Student: The target is a DUF1036 domain-containing protein from unclassified Alphaproteobacteria: MLLSALAGMVVAADLPAAAQSQTPATAPDGFRVCNLTGGEVEVAKALNVKGKSGDPNDIISEGWYKFAAGECAMLWTGKLKYRYYLLYAQNKKTKQEWAGEHWICVSREPFTIRKGICDASQYRRRFFQVDTGKKDSWTQNLRP

The starting nanobody, numbered straight along its chain, is: EVQLVESGGGLVQAGGSLRLSCVASGIAVGDSNLAWYRQPPGNERDWVATIFFRTIDYADSVKGRFTVSRDNAKNTLYLQMNSLEPEDTATYYCWDHFDDIWGQGTLVTVSS

Co-folded model of the target and the binder:
Amino acid sequence: MLLSALAGMVVAADLPAAAQSQTPATAPDGFRVCNLTGGEVEVAKALNVKGKSGDPNDIISEGWYKFAAGECAMLWTGKLKYRYYLLYAQNKKTKQEWAGEHWICVSREPFTIRKGICDASQYRRRFFQVDTGKKDSWTQNLRP
Amino acid sequence: EVQLVESGGGLVQAGGSLRLSCVASGIAVGDSNLAWYRQPPGNERDWVATIFFRTIDYADSVKGRFTVSRDNAKNTLYLQMNSLEPEDTATYYCWDHFDDIWGQGTLVTVSS
């Protein structure tokens, strides 16, 4: 586990050349996903945007975000607006999935889908829900 | 909130070049699904190009003449337009696919 810290130096009058212990680095706000596996993982993101449309089935899904081994990227930038976020991830070579209970439309080709019902060229994947607890930021790790 | 502001439009002679900018806030252009559209006078909006994560696609009518790029430090999407033709005359918009947010547009006029 990597410990992130801000470098700090306190010159203490009563200590010889003591180095200040580092404080954790401050990360920018947003929803970050990190691929902590040894292979490429592709990720789809989704939100239920009831507030925008008023339709309770109004789900937007977007993918595929391809993450190299060890790569992190922001999928939503800035302070988080929602408590619940939806993700699905897969490694197509190993067949590993990161999945849950929420069936949401995706497509084989890169996509942004704004309907609750898949068309003939689309299919469903089981997204897992992330509860951010209304925090301003979140890091979602994808582990082997 | 997501905002997109286009700029860089103007009058240019046929065969000339112009670079449009779309400055974003509320999203990171490097991690977003963004597009350029254009609306010729009296017509509907036409797709020009899309940049999604690490891929870029162009409409056939602009391939080889237009180039999309971005500057993540300035959070800005660019459209470099070369070999402009009168048929490229339009108001150009950037669009955030996920949030369904449009910019206000910037007018490009190509004179013969």

Tutor: Every structure and binding effect here is computed rather than measured.

Student: F98V with D99V: keep or toss, binding-wise?

Tutor: Toss; predicted binding worsens. In the starting design, our reference, CDR3's Phe98 rests against the target's Lys45, Leu47, Ile60, Glu62 and Trp76, while Asp99 has no lasting contact. Valine may be too small for that patch, but the variant cannot be placed reliably, so its contacts are unknown.

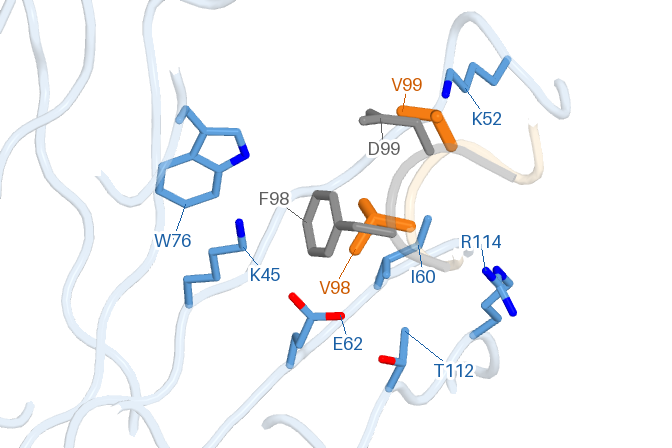
F98V and D99V on the reference pose, with old side chains gray, new ones orange and target residues, including Ile60 and Trp76, blue. Only one of the repeated predictions is pictured each time, with dashes for its possible hydrogen bonds; a bond that most other predictions lack is treated as absent in the text.

Student: Is predicted binding stronger or weaker with F52Y and W95Y?

Tutor: Weaker. CDR2's Phe52 lies along target residues Glu62 to Tyr65 and Pro110; Trp95 only grazes the target's Arg114. An added hydroxyl might fit poorly at 52, though no dependable pose emerges to show it.

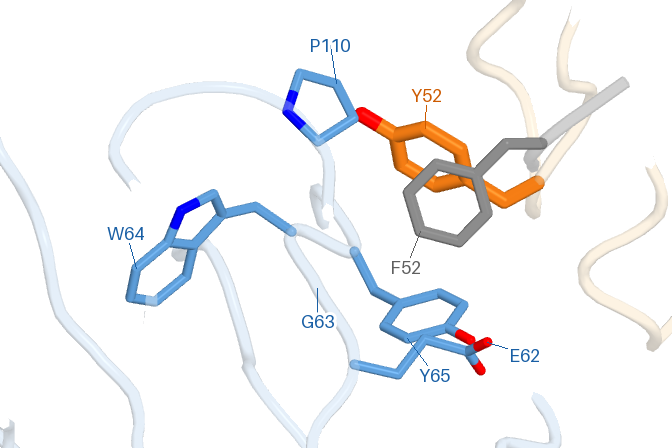
F52Y beside target Trp64, Tyr65 and Pro110.

Student: What happens to binding with D31E, N33D, F53L and D96T?

Tutor: It likely goes down, with no settled pose. CDR1's Asn33 hydrogen-bonds to target Glu62 and Thr112, so aspartate there could repel the glutamate. Leucine also removes the Phe53 ring that meets target Tyr65, Lys66 and Ala73. Four swaps leave the cause open.

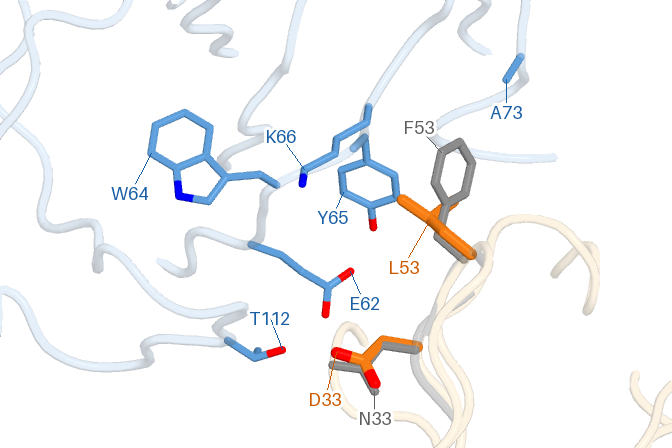
F53L and N33D on the reference pose, near target Glu62, Tyr65 and Thr112.

Student: Categorise F52I with F98R: affinity-enhancing, affinity-reducing or affinity-neutral.

Tutor: Affinity-reducing, as modelled. Two contacting rings go at once, and arginine would bring positive charge beside the target's Lys45 and greasy Leu47 and Ile60. That mismatch is an inference, since the variant's position is uncertain.

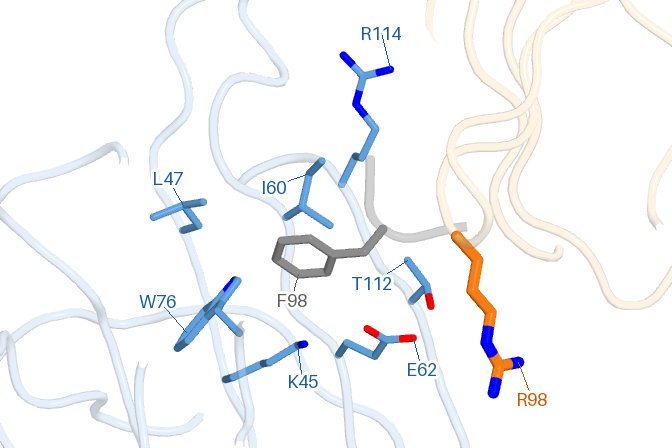
F98R among target Lys45, Leu47, Ile60 and Trp76.

Student: Do F53S, H97R, F98H and D99N weaken or strengthen the binder's grip?

Tutor: They are predicted to weaken it, and no convincing pose forms. Both phenylalanines become smaller and more polar, probably costing hydrophobic contact. Arginine at 97 would also sit near target Arg114, which His97 binds through a backbone hydrogen bond.

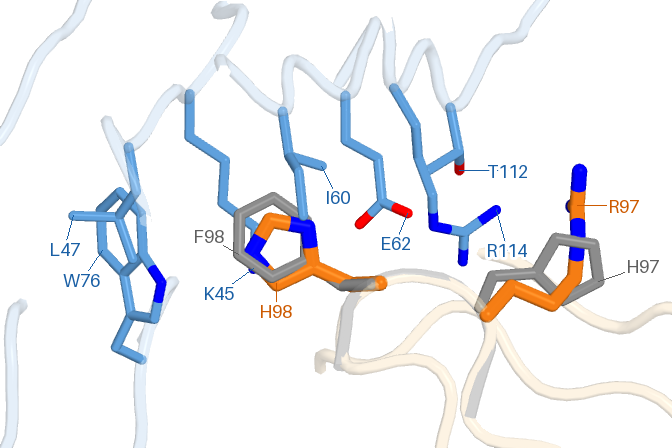
F98H and H97R on the reference pose, near target Trp76 and Arg114.

Student: D31F with F52L: keep or toss?

Tutor: Keep; predicted binding improves greatly, making this the reference. Asp31 touched only target Met74. Phe31 nestles against Tyr65, Phe67, Ala73 and Leu75, a largely nonpolar surface suited to a ring, and makes backbone hydrogen bonds to Lys45 and Tyr65. Leu52 retains target Glu62, Tyr65 and Pro110, trading Gly63 and Trp64 for Phe111. The gain comes despite binder Arg54 losing its salt bridge to target Glu71, and neither swap can claim it alone.

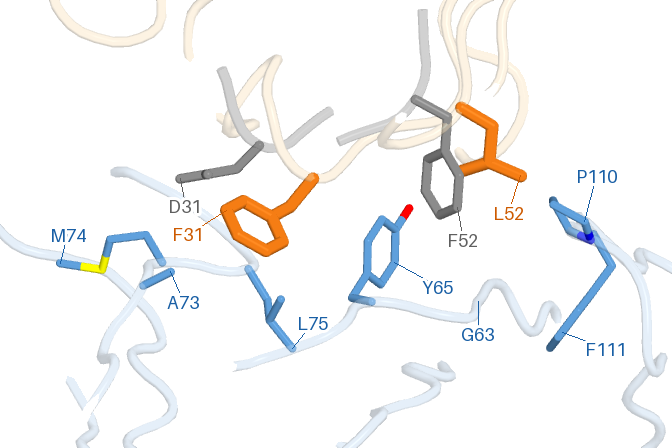
F52L and D31F with target Tyr65, Ala73, Leu75 and Pro110.

Student: Stronger or weaker with A28D, F31D, S32N and L52F?

Tutor: Much weaker in the prediction, with no trustworthy pose. This undoes both previous swaps, presumably forfeiting Phe31's packing, and puts a charge where Ala28 touched target Met74.

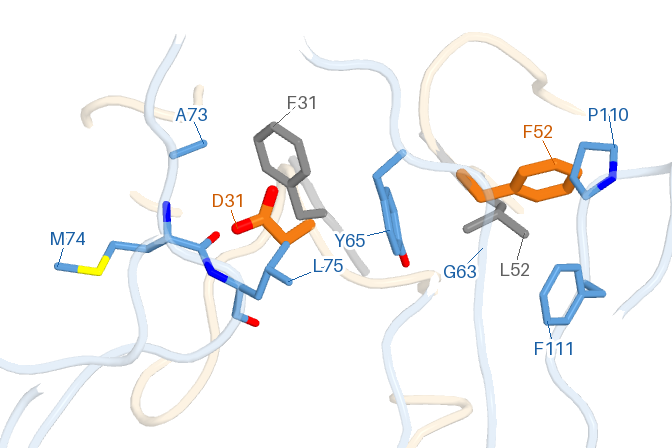
L52F and F31D on the reference pose, near target Tyr65, Met74 and Pro110.

Student: What do L52V, F53Y, D99E and D100A do to binding?

Tutor: It likely drops. Of Leu52's four target partners, the shorter valine reaches only Pro110, which may explain the decline. Tyr53 meets target Tyr65 and Lys66 just as phenylalanine did, and positions 99 and 100 remain peripheral.

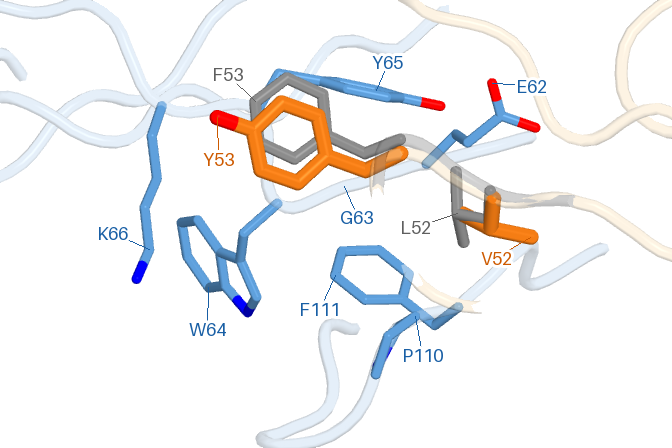
L52V and F53Y near target Tyr65, Lys66 and Pro110.

Student: How would you categorise S32H, D57A, H97G and F98W together?

Tutor: Strongly affinity-enhancing, by prediction, so this becomes the reference. Trp98 covers the same target residues that Phe98 had come to occupy: Lys45 to Leu47, Ile60 to Glu62, and Trp76. It adds a backbone hydrogen bond to Glu62, and its larger ring plausibly fills the site better. Gly97 gives up packing on target Thr112 but keeps the backbone bond to Arg114. Positions 32 and 57 make little or no contact.

CDR1 also rearranges: Phe31 gains target Met74 and Thr77, while Gly26 and Ile27 lose backbone bonds to Thr77. The four swaps' contributions cannot be separated.

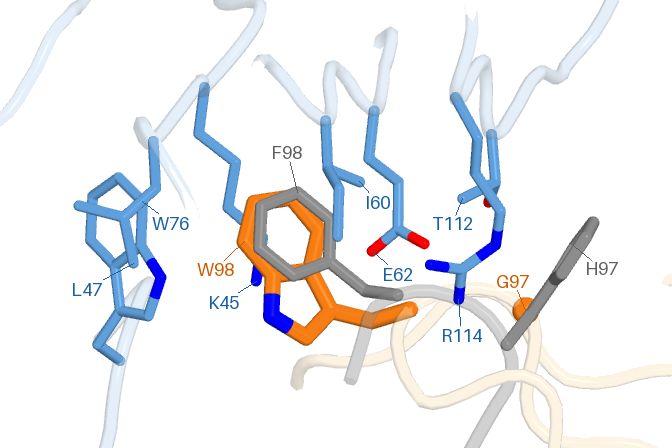
F98W and H97G with target Lys45, Glu62, Trp76 and Arg114.

Student: Do L52P and T55N loosen or tighten the grip?

Tutor: They are expected to loosen it sharply, leaving no clear pose. Leu52 now sits against target Gly63 and Tyr65, whereas Thr55 only skims the surface. Proline restricts the backbone and lacks an amide hydrogen, so it may distort CDR2.

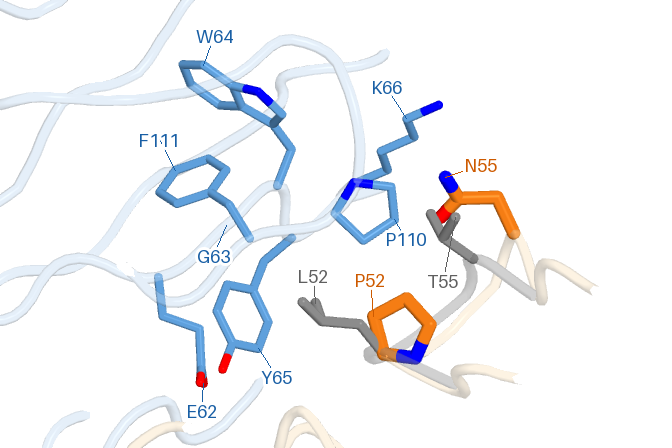
L52P and T55N on the reference pose, near target Gly63, Trp64 and Tyr65.

Student: L34M with D99N: keep or toss?

Tutor: Keep; modelled binding improves, and this is the new reference. The contacts don't explain why. Position 34 has no consistent target contact before or after, and either residue at 99 only brushes target Arg114.

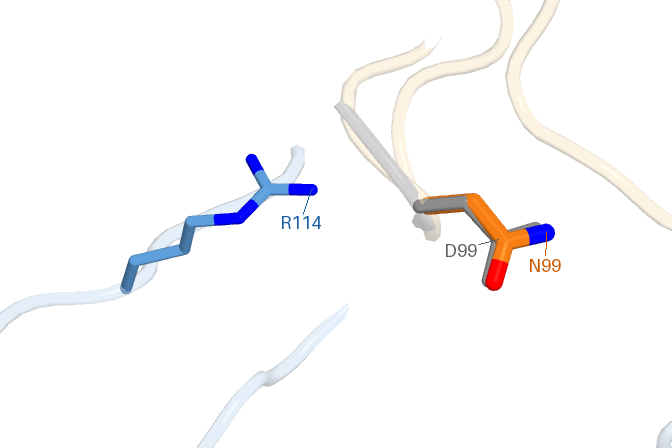
D99N beside target Arg114.

Student: Pick the word for N33Y, L52D, F53Q and W98A: stronger or weaker?

Tutor: Weaker, by a wide predicted margin, and the variant finds no firm pose. Alanine removes the large ring at 98, and polar groups replace hydrophobic ones at 52 and 53. Bulky tyrosine may also disrupt Asn33's hydrogen bonds to target Glu62 and Thr112. Any of these could matter.

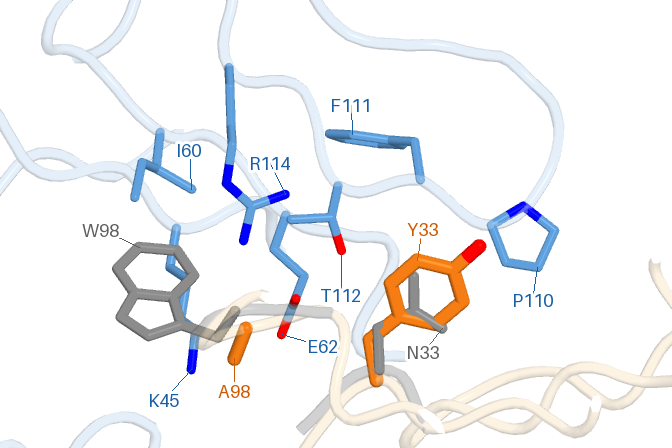
W98A and N33Y on the reference pose, near target Ile60, Glu62 and Thr112.

Student: What happens to binding in the R54Y, N99R variant?

Tutor: It likely falls steeply. In the reference, Arg54 again forms a salt bridge with target Glu71, which tyrosine cannot replace, and Arg99 might repel target Arg114. With the pose unresolved, both remain guesses.

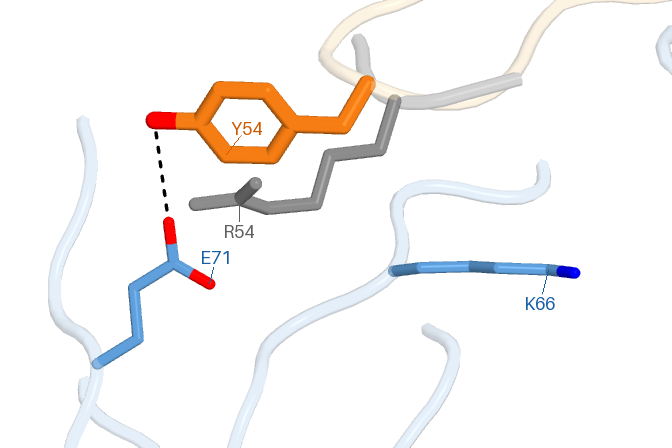
R54Y beside target Lys66 and Glu71.

Student: Which category fits F53M with W98Q?

Tutor: Heavily affinity-reducing, as computed, with no reliable placement. Phe53 now spans target Tyr65, Lys66, Phe67, Glu71 and Ala73, and Trp98 has the broadest footprint of any binder residue. Flexible methionine and polar glutamine probably cannot replace those flat faces.

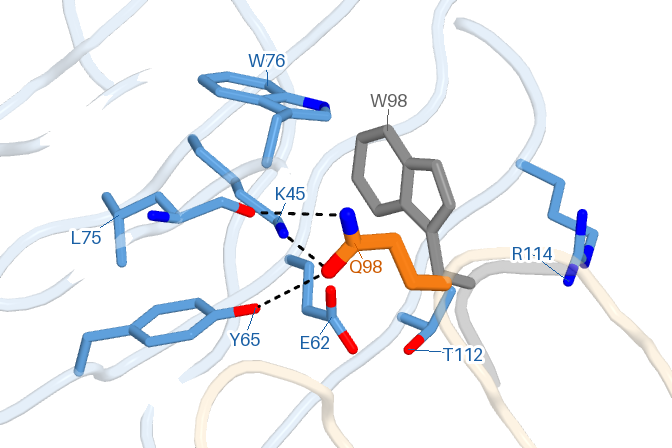
W98Q near target Lys45, Glu62 and Trp76.

Student: Do W98F and N99D weaken or strengthen the hold?

Tutor: They weaken it greatly in the prediction. Phe98 preserves the backbone bonds to target Glu62 and Arg114 but loses Ala46, Ser61 and Trp76, and binder Phe53 slips off target Phe67. Asp99 still only grazes Arg114. The smaller footprint argues for tryptophan, though position 99 was also part of an earlier gain and may share responsibility.

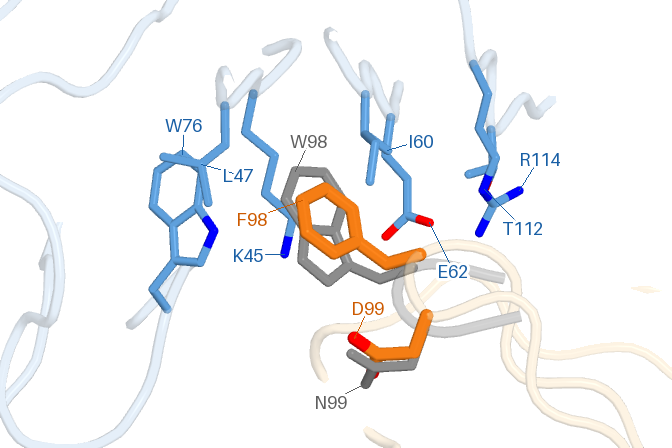
W98F and N99D with target Ile60, Trp76 and Arg114.

Student: Keep or toss L52F, T55I, G97N and D100K?

Tutor: Toss; expected binding is far worse, with no credible pose. Asp100 lies against target Arg114, so lysine would bring like charges together. Larger residues at 52 and 97 might also crowd the current fit, although the starting design accommodated larger ones at both.

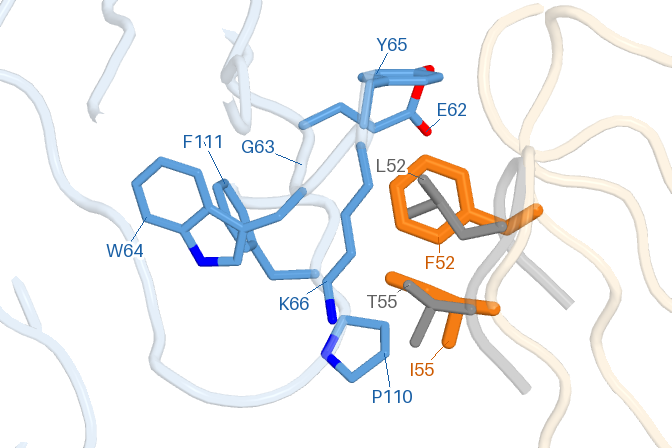
L52F and T55I near target Gly63, Tyr65 and Pro110.

Student: Is F31A with W98N stronger or weaker?

Tutor: Much weaker, as predicted, and its placement is uncertain. Phe31's ring packed against target Ala73, Met74 and Thr77, and Trp98's against the patch around Leu47, Ile60 and Trp76. Such small replacements probably leave both surfaces uncovered.

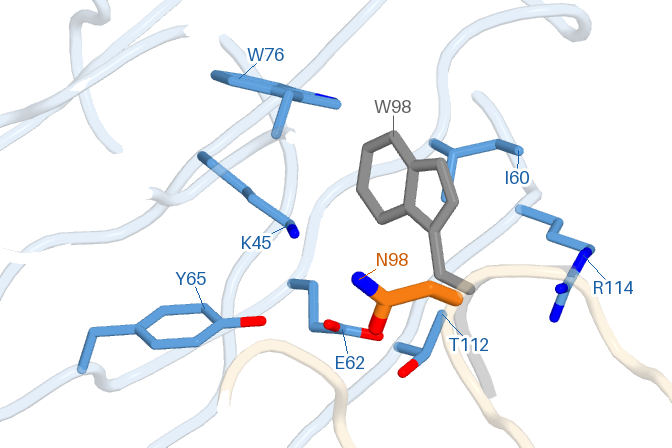
W98N on the reference pose, near target Lys45, Ile60 and Trp76.

Student: Which design comes out best overall?

Tutor: The one carrying D31F, S32H, L34M, F52L, D57A, H97G, F98W and D99N. It has a confidently modelled interface and far better predicted binding than the start: EVQLVESGGGLVQAGGSLRLSCVASGIAVGFHNMAWYRQPPGNERDWVATILFRTIAYADSVKGRFTVSRDNAKNTLYLQMNSLEPEDTATYYCWDGWNDIWGQGTLVTVSS

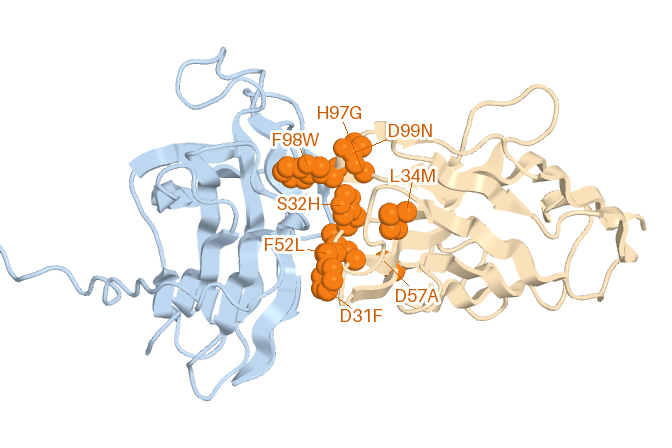
The final complex, with the target pale blue, the binder pale orange and side chains that differ from the start as orange spheres.

Student: What does this target want from a binder?

Tutor: The predictions favor three aromatic anchors on its strands: tryptophan at binder position 98 against Leu47, Ile60 and Trp76; phenylalanine at 31 against Ala73, Met74 and Thr77; and phenylalanine at 53 against Tyr65 to Phe67. They also favor leucine at 52, beside target Gly63 and Tyr65.

The best design's polar contacts come from Asn33 to target Glu62 and Thr112, Arg54 to target Glu71, and backbone hydrogen bonds at 31, 97 and 98. Asp100 rests against target Arg114.

Because swaps always came in groups, each preference is an inference. Still, the predictions argue against small or polar replacements for the anchors, proline or aspartate at 52, negative charge facing target Glu62, and positive charge near target Arg114.